# Mutations in an antibody Fv against a Nostocales Nif11 domain-containing protein

The target was a Nif11 domain-containing protein from Nostocales.

Target sequence: MYSKEIEEFFHTQLVKYGVDYQRAAQVAHILASGKPDELLSEKEIQIAEEVCREWLRQYKRYKHLTSLLREHKRL

Starting Fv, numbered sequentially along each chain: VH: QVQLVQSGAEVKKPGSSVKVSCKASGGTFKFILISWVRQAPGQGLEWMGGIFIYGGYPNYAQKFQGRVTITADESTSTAYMELSSLRSEDTAVYYCARGQRISQAFAESVWGQGTTVTVSS VL: QSVLTQPPSVSEAPRQRVTISCSGSSSKFGNYLINWYQQLPGKAPKLLIYYNHRRASGVSDRFSGSKSGTSASLAISGLQSEDEADYYCAAGDINDLIWVFGGGTQLTVL

Predicted structure:
Amino acid sequence: MYSKEIEEFFHTQLVKYGVDYQRAAQVAHILASGKPDELLSEKEIQIAEEVCREWLRQYKRYKHLTSLLREHKRL
Amino acid sequence: QVQLVQSGAEVKKPGSSVKVSCKASGGTFKFILISWVRQAPGQGLEWMGGIFIYGGYPNYAQKFQGRVTITADESTSTAYMELSSLRSEDTAVYYCARGQRISQAFAESVWGQGTTVTVSS
Amino acid sequence: QSVLTQPPSVSEAPRQRVTISCSGSSSKFGNYLINWYQQLPGKAPKLLIYYNHRRASGVSDRFSGSKSGTSASLAISGLQSEDEADYYCAAGDINDLIWVFGGGTQLTVL
């Protein structure tokens, strides 16, 4: 069963890490869809890969910065 | 269909380290979390950590922080889990697991066959 | 880090309904994705329910999941002898990419 709650959850998380609002909405829909990958279009797969790559890059940057801030505070 | 194939069983002495591999094949989407989960004899499942093979950033359960190292090799689609300073209570079956598809990026629908690690003197 | 509490065991008669609870103590529980796994003796775990409610492919509609407040539940209706297994909830937050399993629940069908 499709869940609007889960789609909104993923959209919020993607936007939090700086993904464009509309691209985040497209990918949140895919993540929450339950569809087999064979039913996704080439464009849907492409944008999912692009957005997930950008999200992961921003996530890593965030974790690195927070780690540096904690290390600095301990000095 | 995605398959996860793990390295073979290991017998180790206390104080040593073990490194288990998990090779993924058959999937087209690359941004799905691979988790490492262990189970001691007669015990429950225990999440150790995870990594995205593409992107290579590991996350660890607090219990294993400092003893576990999770890495990935993008070119071979292989994740590795290394556990150091082994003790008898580390005797367990070690699984890798991930989602089958994009819509299961955070749900483990595919499991490796398990790797038995036995720690004994 | 969160602790997930499950009853150690539950039992119920064939064709009846059972629920298995999964309780968290953290205010963050509302932000968690809850997955449920079945483990038959000697086998790797099998995904039943993911993202709180979604049934995995090939899983009977006798299995359903729910989440409210600091608790999640797996319901199994029309119990069959092959449902005897260990059941685990797992919770995680994609902000931290940290997951935890509950202690597991042994289901007996009497």

All structures and binding changes described here were computed, not measured.

## Candidate 1

For light-chain L33G and Y51D, predicted binding was far lower than for the starting design, which remained the baseline. Glycine removed the contacts between CDR-L1 position 33 and target Phe9 and Phe10. In CDR-L2, Asp51 still reached target Ile6 but lost Phe10. Together, the mutations probably uncovered a hydrophobic patch on the target helix.

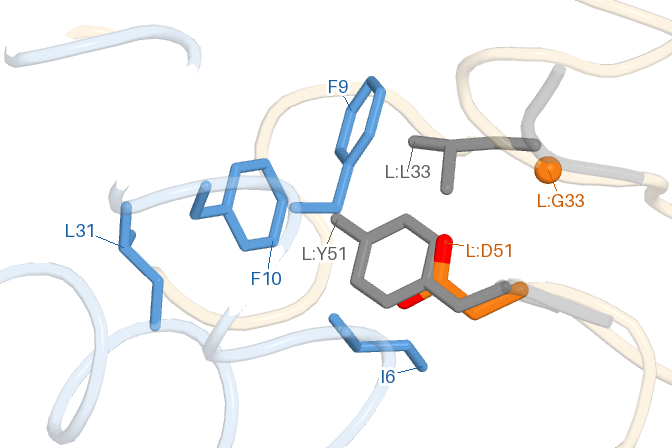
Light-chain L33G and Y51D near target Ile6, Phe9 and Phe10, with old side chains gray, new ones orange and target residues blue. These views use one predicted model apiece and draw its polar contacts as dashes; only those that persist from model to model count as bonds in the text.

## Candidate 2

Heavy-chain F29M with light-chain R54L was predicted to be about level with the baseline and was not kept. In CDR-H1, Met29 retained target Glu49 and exchanged Ala48 for Asp37. In CDR-L2, Leu54 gave up arginine's hydrogen bonds to the target backbone at Met1, Ala32 and Ser33. It rested against target Met1 and Ser3 instead, which may have compensated.

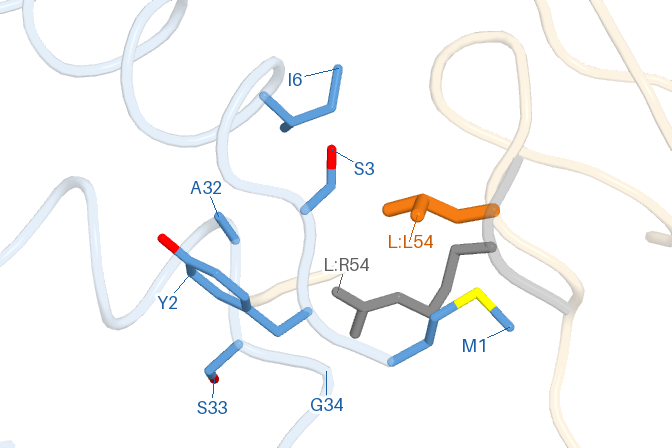
Light-chain R54L near target Met1, Ser3, Ala32 and Ser33.

## Candidate 3

Heavy-chain F29D, I102W and F106L with light-chain N31I weakened predicted affinity. Heavy-chain Asp29 replaced a ring lying against target Ala48 and Glu49 with a negative charge near target Asp37. Repulsion may have outweighed the broader reach of CDR-H3 Trp102, whose target partners included Leu31, Leu40 and Cys52. The other two positions kept their neighbors.

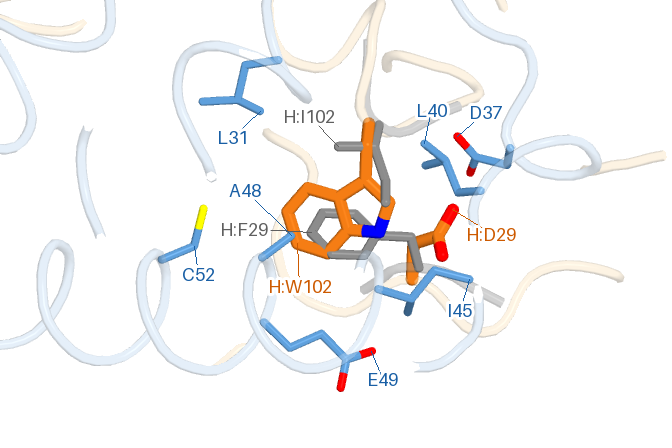
Heavy-chain I102W and F29D near target Leu31, Asp37 and Cys52.

## Candidate 4

Carrying light-chain Y51R and N95Q, the Fv was predicted to be a much weaker binder. Light-chain Arg51 left target Ile6 and Phe10 to hydrogen-bond with the backbone of Leu31 and Ala32, possibly a poor trade for hydrophobic cover. In CDR-L3, Gln95 kept hydrogen bonds to target Lys16 and Tyr17 but lost the one to Gln13.

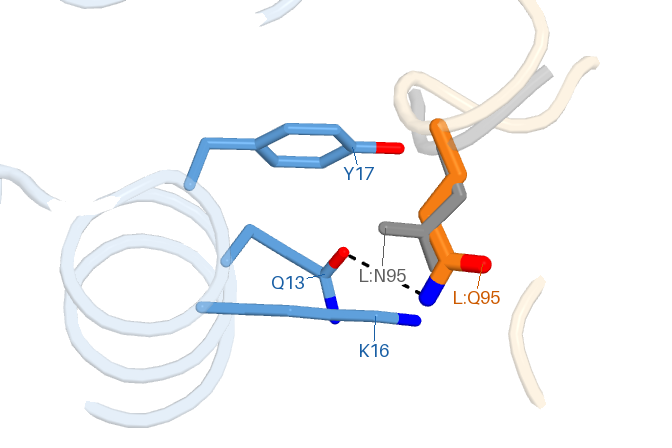
Light-chain N95Q near target Gln13, Lys16 and Tyr17.

## Candidate 5

In the variant with heavy-chain I102Y and light-chain Y51V, modelled binding was far weaker than in the baseline. Heavy-chain Tyr102 shifted from target Ile30 to Leu31, Ala48 and Cys52, while its neighbor Ser103 lost target Gly34 and Lys35. Light-chain Val51 no longer reached target Phe10. Both the added bulk in CDR-H3 and the missing CDR-L2 ring may have contributed.

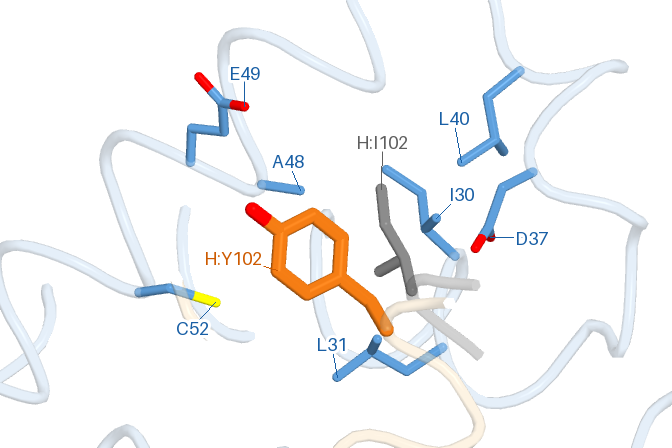
Heavy-chain I102Y near target Ile30, Leu31, Ala48 and Cys52.

## Candidate 6

For heavy-chain F29Q and I102L, predicted binding was lower. Heavy-chain Gln29 moved from target Ala48 and Glu49 to Asp37. Heavy-chain Leu102 kept its backbone hydrogen bond to target Asp37, but its side chain turned to Leu31. Losing the ring or altering the branching may have loosened the fit.

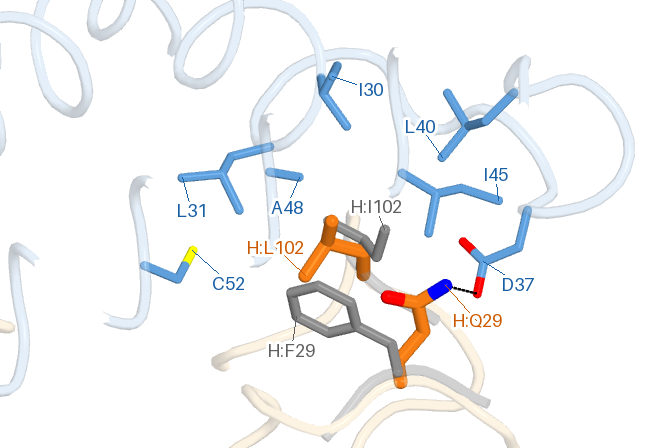
Heavy-chain I102L and F29Q near target Leu31, Asp37 and Ala48.

## Candidate 7

Heavy-chain F31L and S103W with light-chain N31I and L97Y gave a much looser predicted complex. Heavy-chain Ser103 had hydrogen-bonded to the backbone of target Lys35, whereas tryptophan lay among hydrophobic target residues, including Phe10, Leu14 and Trp55. Its bulk probably displaced CDR-H3, since heavy-chain Ile102 lost target Asp37 and heavy-chain Phe106 lost target Phe10. Heavy-chain Leu31 also dropped target Glu49, while the light-chain mutations kept their partners.

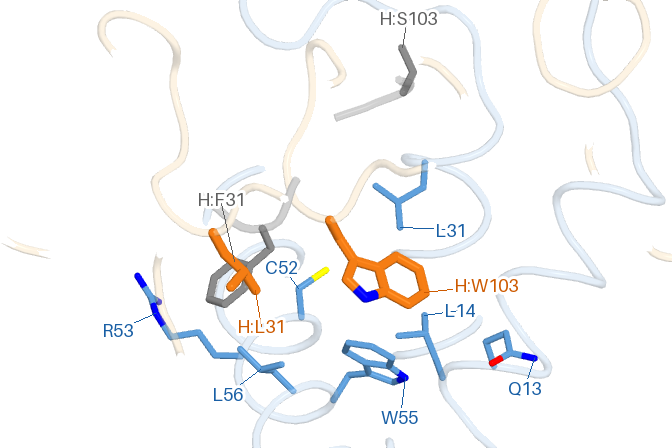
Heavy-chain S103W and F31L near target Leu14, Cys52 and Trp55, with the old binder laid onto the new pose.

## Candidate 8

Heavy-chain F29Y, F31V and R101E with light-chain N52H improved predicted affinity, and this candidate became the baseline. Heavy-chain Tyr29 preserved the ring against target Ala48 and Glu49, while the smaller heavy-chain Val31 held only target Cys52.

Two marginal contacts became firmer. Heavy-chain Glu101 settled against target Pro36 and hydrogen-bonded to the Asp37 backbone despite the like charge, and light-chain His52 engaged target Ile6. These may explain the gain, although no mutation was tested alone.

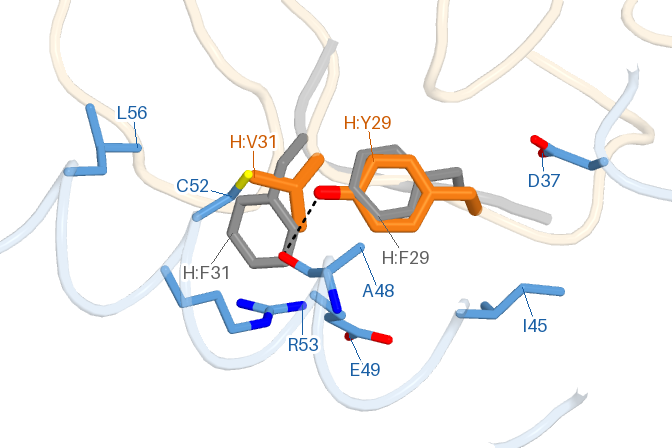
Heavy-chain F29Y and F31V near target Ala48, Glu49 and Cys52.

## Candidate 9

Carrying heavy-chain F106Y and light-chain Y51F, R54T and L97F, the Fv was expected to bind far more weakly than the new baseline. Light-chain Phe51 kept target Ile6 but slid from Phe10 to Glu5 and Phe9. Light-chain Thr54 lost the hydrogen bond to target Ala32, and heavy-chain Asn59 lost its own to target Tyr59. The other mutated positions kept their partners, and the contacts singled out no cause.

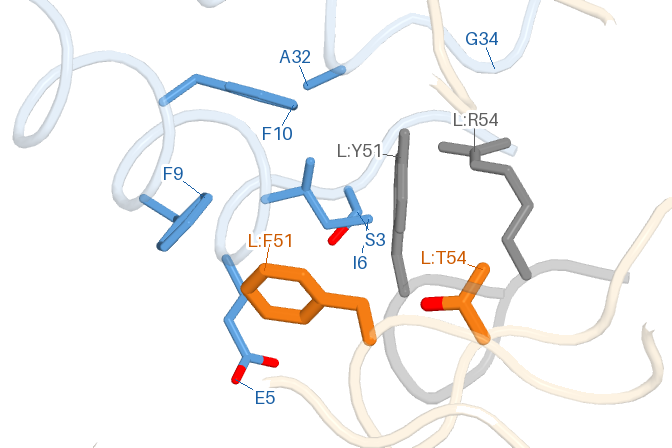
Light-chain Y51F and R54T near target Ile6, Phe9, Phe10 and Ala32.

## Candidate 10

In the variant with heavy-chain A105L and light-chain N95D, predicted binding was stronger, and both mutations joined the baseline. Heavy-chain Leu105 sat against target Leu31, which alanine had only grazed. Light-chain Asp95 turned a hydrogen bond with target Lys16 into a salt bridge and added hydrogen bonds to target Tyr17 and Tyr59. Better hydrophobic filling, charge pairing or both probably accounted for the gain.

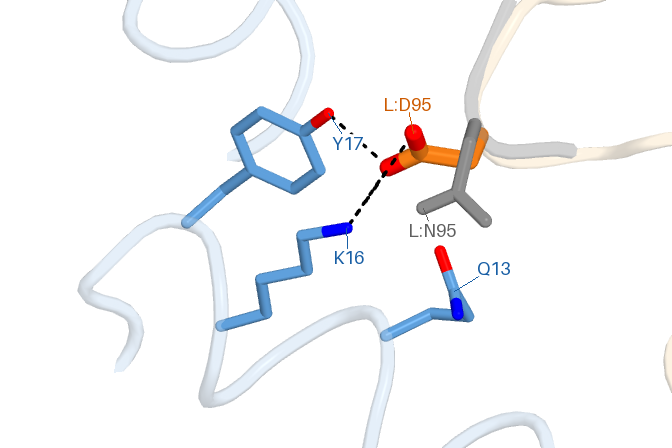
Light-chain N95D near target Gln13, Lys16 and Tyr17.

## Candidate 11

For heavy-chain G55L and S103T, predicted binding was steady, and the baseline stood. In CDR-H2, Leu55 traded a backbone hydrogen bond to target Lys60 for contact with Leu56 and Arg57. Heavy-chain Thr103, still small and hydroxyl-bearing, kept the hydrogen bond to target Lys35 and added contact with Ile30. Gains and losses apparently balanced.

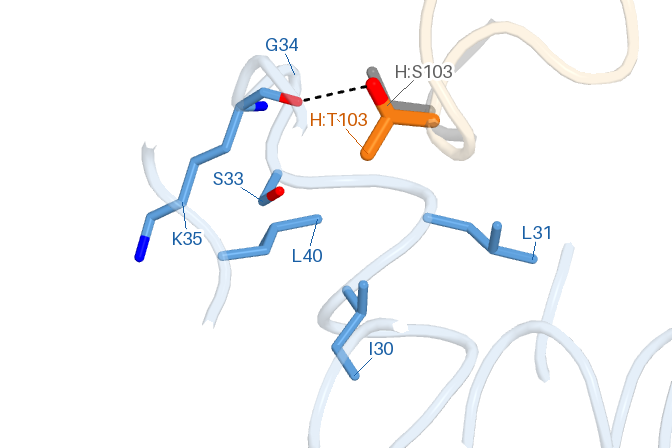
Heavy-chain S103T near target Ile30, Leu31 and Lys35.

## Candidate 12

Heavy-chain V31I with light-chain R54Q was predicted to be essentially indistinguishable from the baseline and was not kept. The longer heavy-chain Ile31 reached target Glu49, but heavy-chain Tyr29 lost target Ala48 and Glu49. Light-chain Gln54 hydrogen-bonded only to target Ala32, suggesting that arginine's wider network was dispensable.

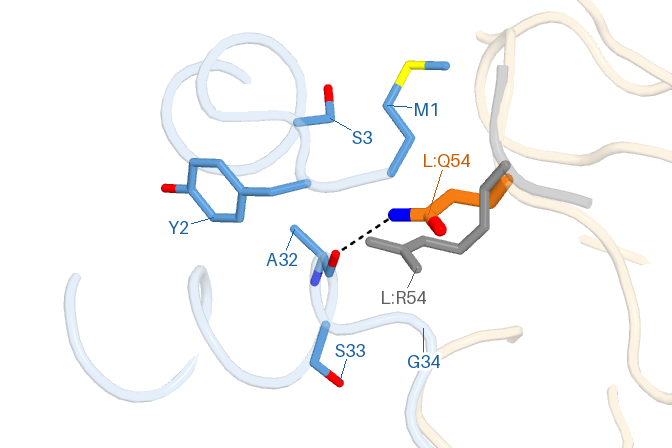
Light-chain R54Q near target Met1, Ala32 and Ser33.

## Candidate 13

Light-chain L33I, Y51H, H53N and L97V weakened predicted affinity. Light-chain Ile33 and His51 still covered target Ile6, Phe9 and Phe10, and position 53 stayed peripheral. The shorter light-chain Val97 kept target Tyr59 but lost Trp55. This was one plausible cause, as was the lost hydrogen bond between heavy-chain Ser103 and target Lys35.

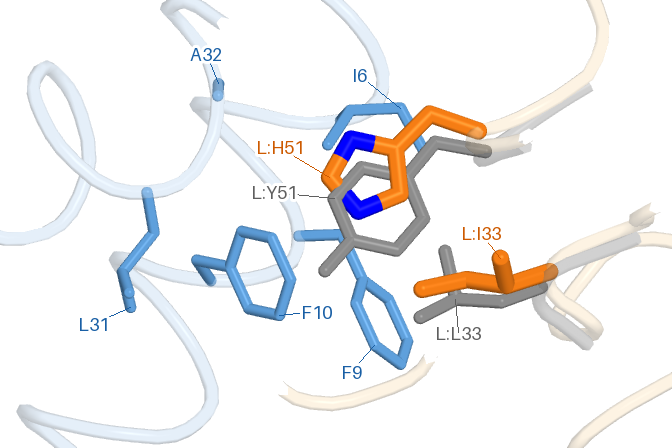
Light-chain L33I and Y51H near target Ile6, Phe9 and Phe10.

## Candidate 14

Carrying heavy-chain Y29F and S103Q and light-chain Y51D and R54V, the Fv was predicted to be a weaker binder. Heavy-chain Gln103 added hydrogen bonds to target Ser33 and Gly34, but heavy-chain Phe29 and light-chain Val54 lost theirs to the target backbone. Light-chain Asp51 again missed target Phe10, and heavy-chain Ile102 withdrew from target Ile45 and Ala48. The new polar contacts apparently could not offset these losses.

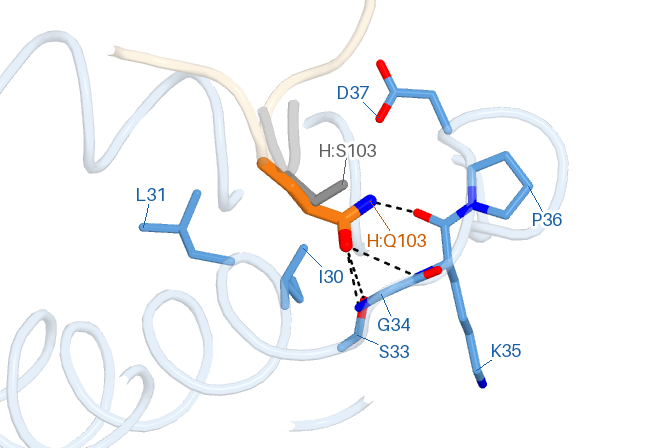
Heavy-chain S103Q near target Ser33, Gly34 and Lys35.

## Candidate 15

In the variant with heavy-chain Q100R and E101S and light-chain H53N and R54L, modelled binding was about as strong as in the baseline, which was retained. Heavy-chain Ser101 removed both the like charge near target Asp37 and the hydrogen bond to its backbone, effects that may have cancelled. Light-chain Leu54 lost arginine's hydrogen bonds, and the other two positions only skimmed the target.

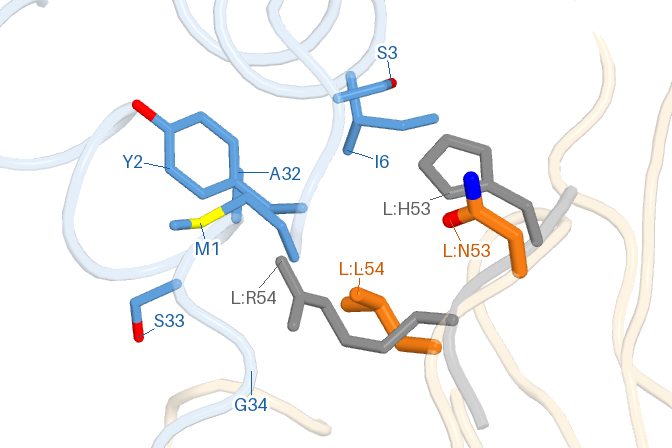
Light-chain R54L and H53N near target Met1, Ser3 and Ala32.

## Candidate 16

For heavy-chain E101S with light-chain N31K, R54L and D96E, predicted binding was steady, and none was carried forward. Light-chain Glu96 preserved the salt bridge to target Lys63, suggesting that either acid fitted there. Heavy-chain Ser101 lay against target Pro36 and Asp37, and light-chain Leu54 against target Met1, both without the former hydrogen bonds. Light-chain Lys31 remained peripheral.

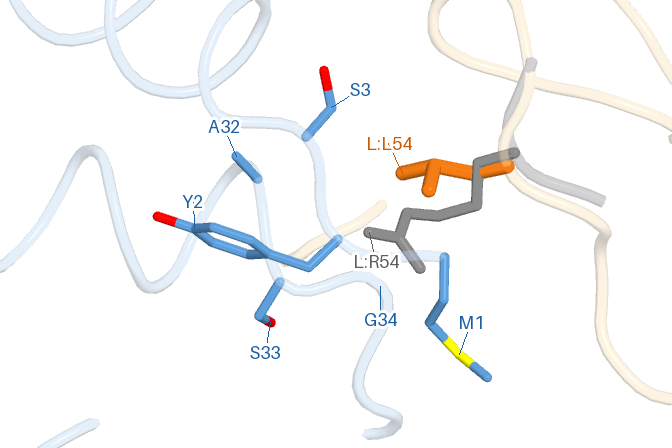
Light-chain R54L near target Met1, Ala32 and Ser33.

## Final design and target preferences

Candidate 10 was the best design, with stronger predicted binding than the start and a confidently modelled interface. It carried heavy-chain F29Y, F31V, R101E and A105L and light-chain N52H and N95D.

Final sequence: VH: QVQLVQSGAEVKKPGSSVKVSCKASGGTYKVILISWVRQAPGQGLEWMGGIFIYGGYPNYAQKFQGRVTITADESTSTAYMELSSLRSEDTAVYYCARGQEISQLFAESVWGQGTTVTVSS VL: QSVLTQPPSVSEAPRQRVTISCSGSSSKFGNYLINWYQQLPGKAPKLLIYYHHRRASGVSDRFSGSKSGTSASLAISGLQSEDEADYYCAAGDIDDLIWVFGGGTQLTVL

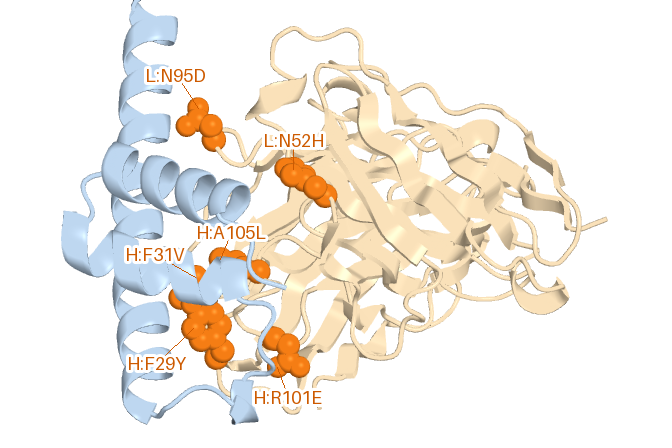
The final complex, with the target pale blue, the binder pale orange and side chains that differ from the start as orange spheres.

On the light chain, the predictions favored hydrophobic cover from Leu33 and Tyr51 over target Ile6, Phe9 and Phe10, with His52 alongside, and from Leu97 over target Trp55 and Tyr59. They also favored acids at positions 95 and 96, facing target Lys16 and Lys63. Position 54 tolerated leucine or glutamine.

On the heavy chain, they favored an aromatic residue at 29 against target Ala48 and Glu49, isoleucine at 102, a small hydroxyl side chain at 103, and leucine at 105 against target Leu31. Heavy-chain Phe52 and Phe106 supplied further aromatic contact with target Trp55 and Phe10, respectively.

The predictions argued against replacing light-chain Tyr51 or heavy-chain Ile102, shrinking light-chain Leu33 or Leu97, placing aspartate or glutamine at heavy-chain 29, and placing tryptophan at heavy-chain 103. Because every candidate combined mutations, each of these preferences remained an inference.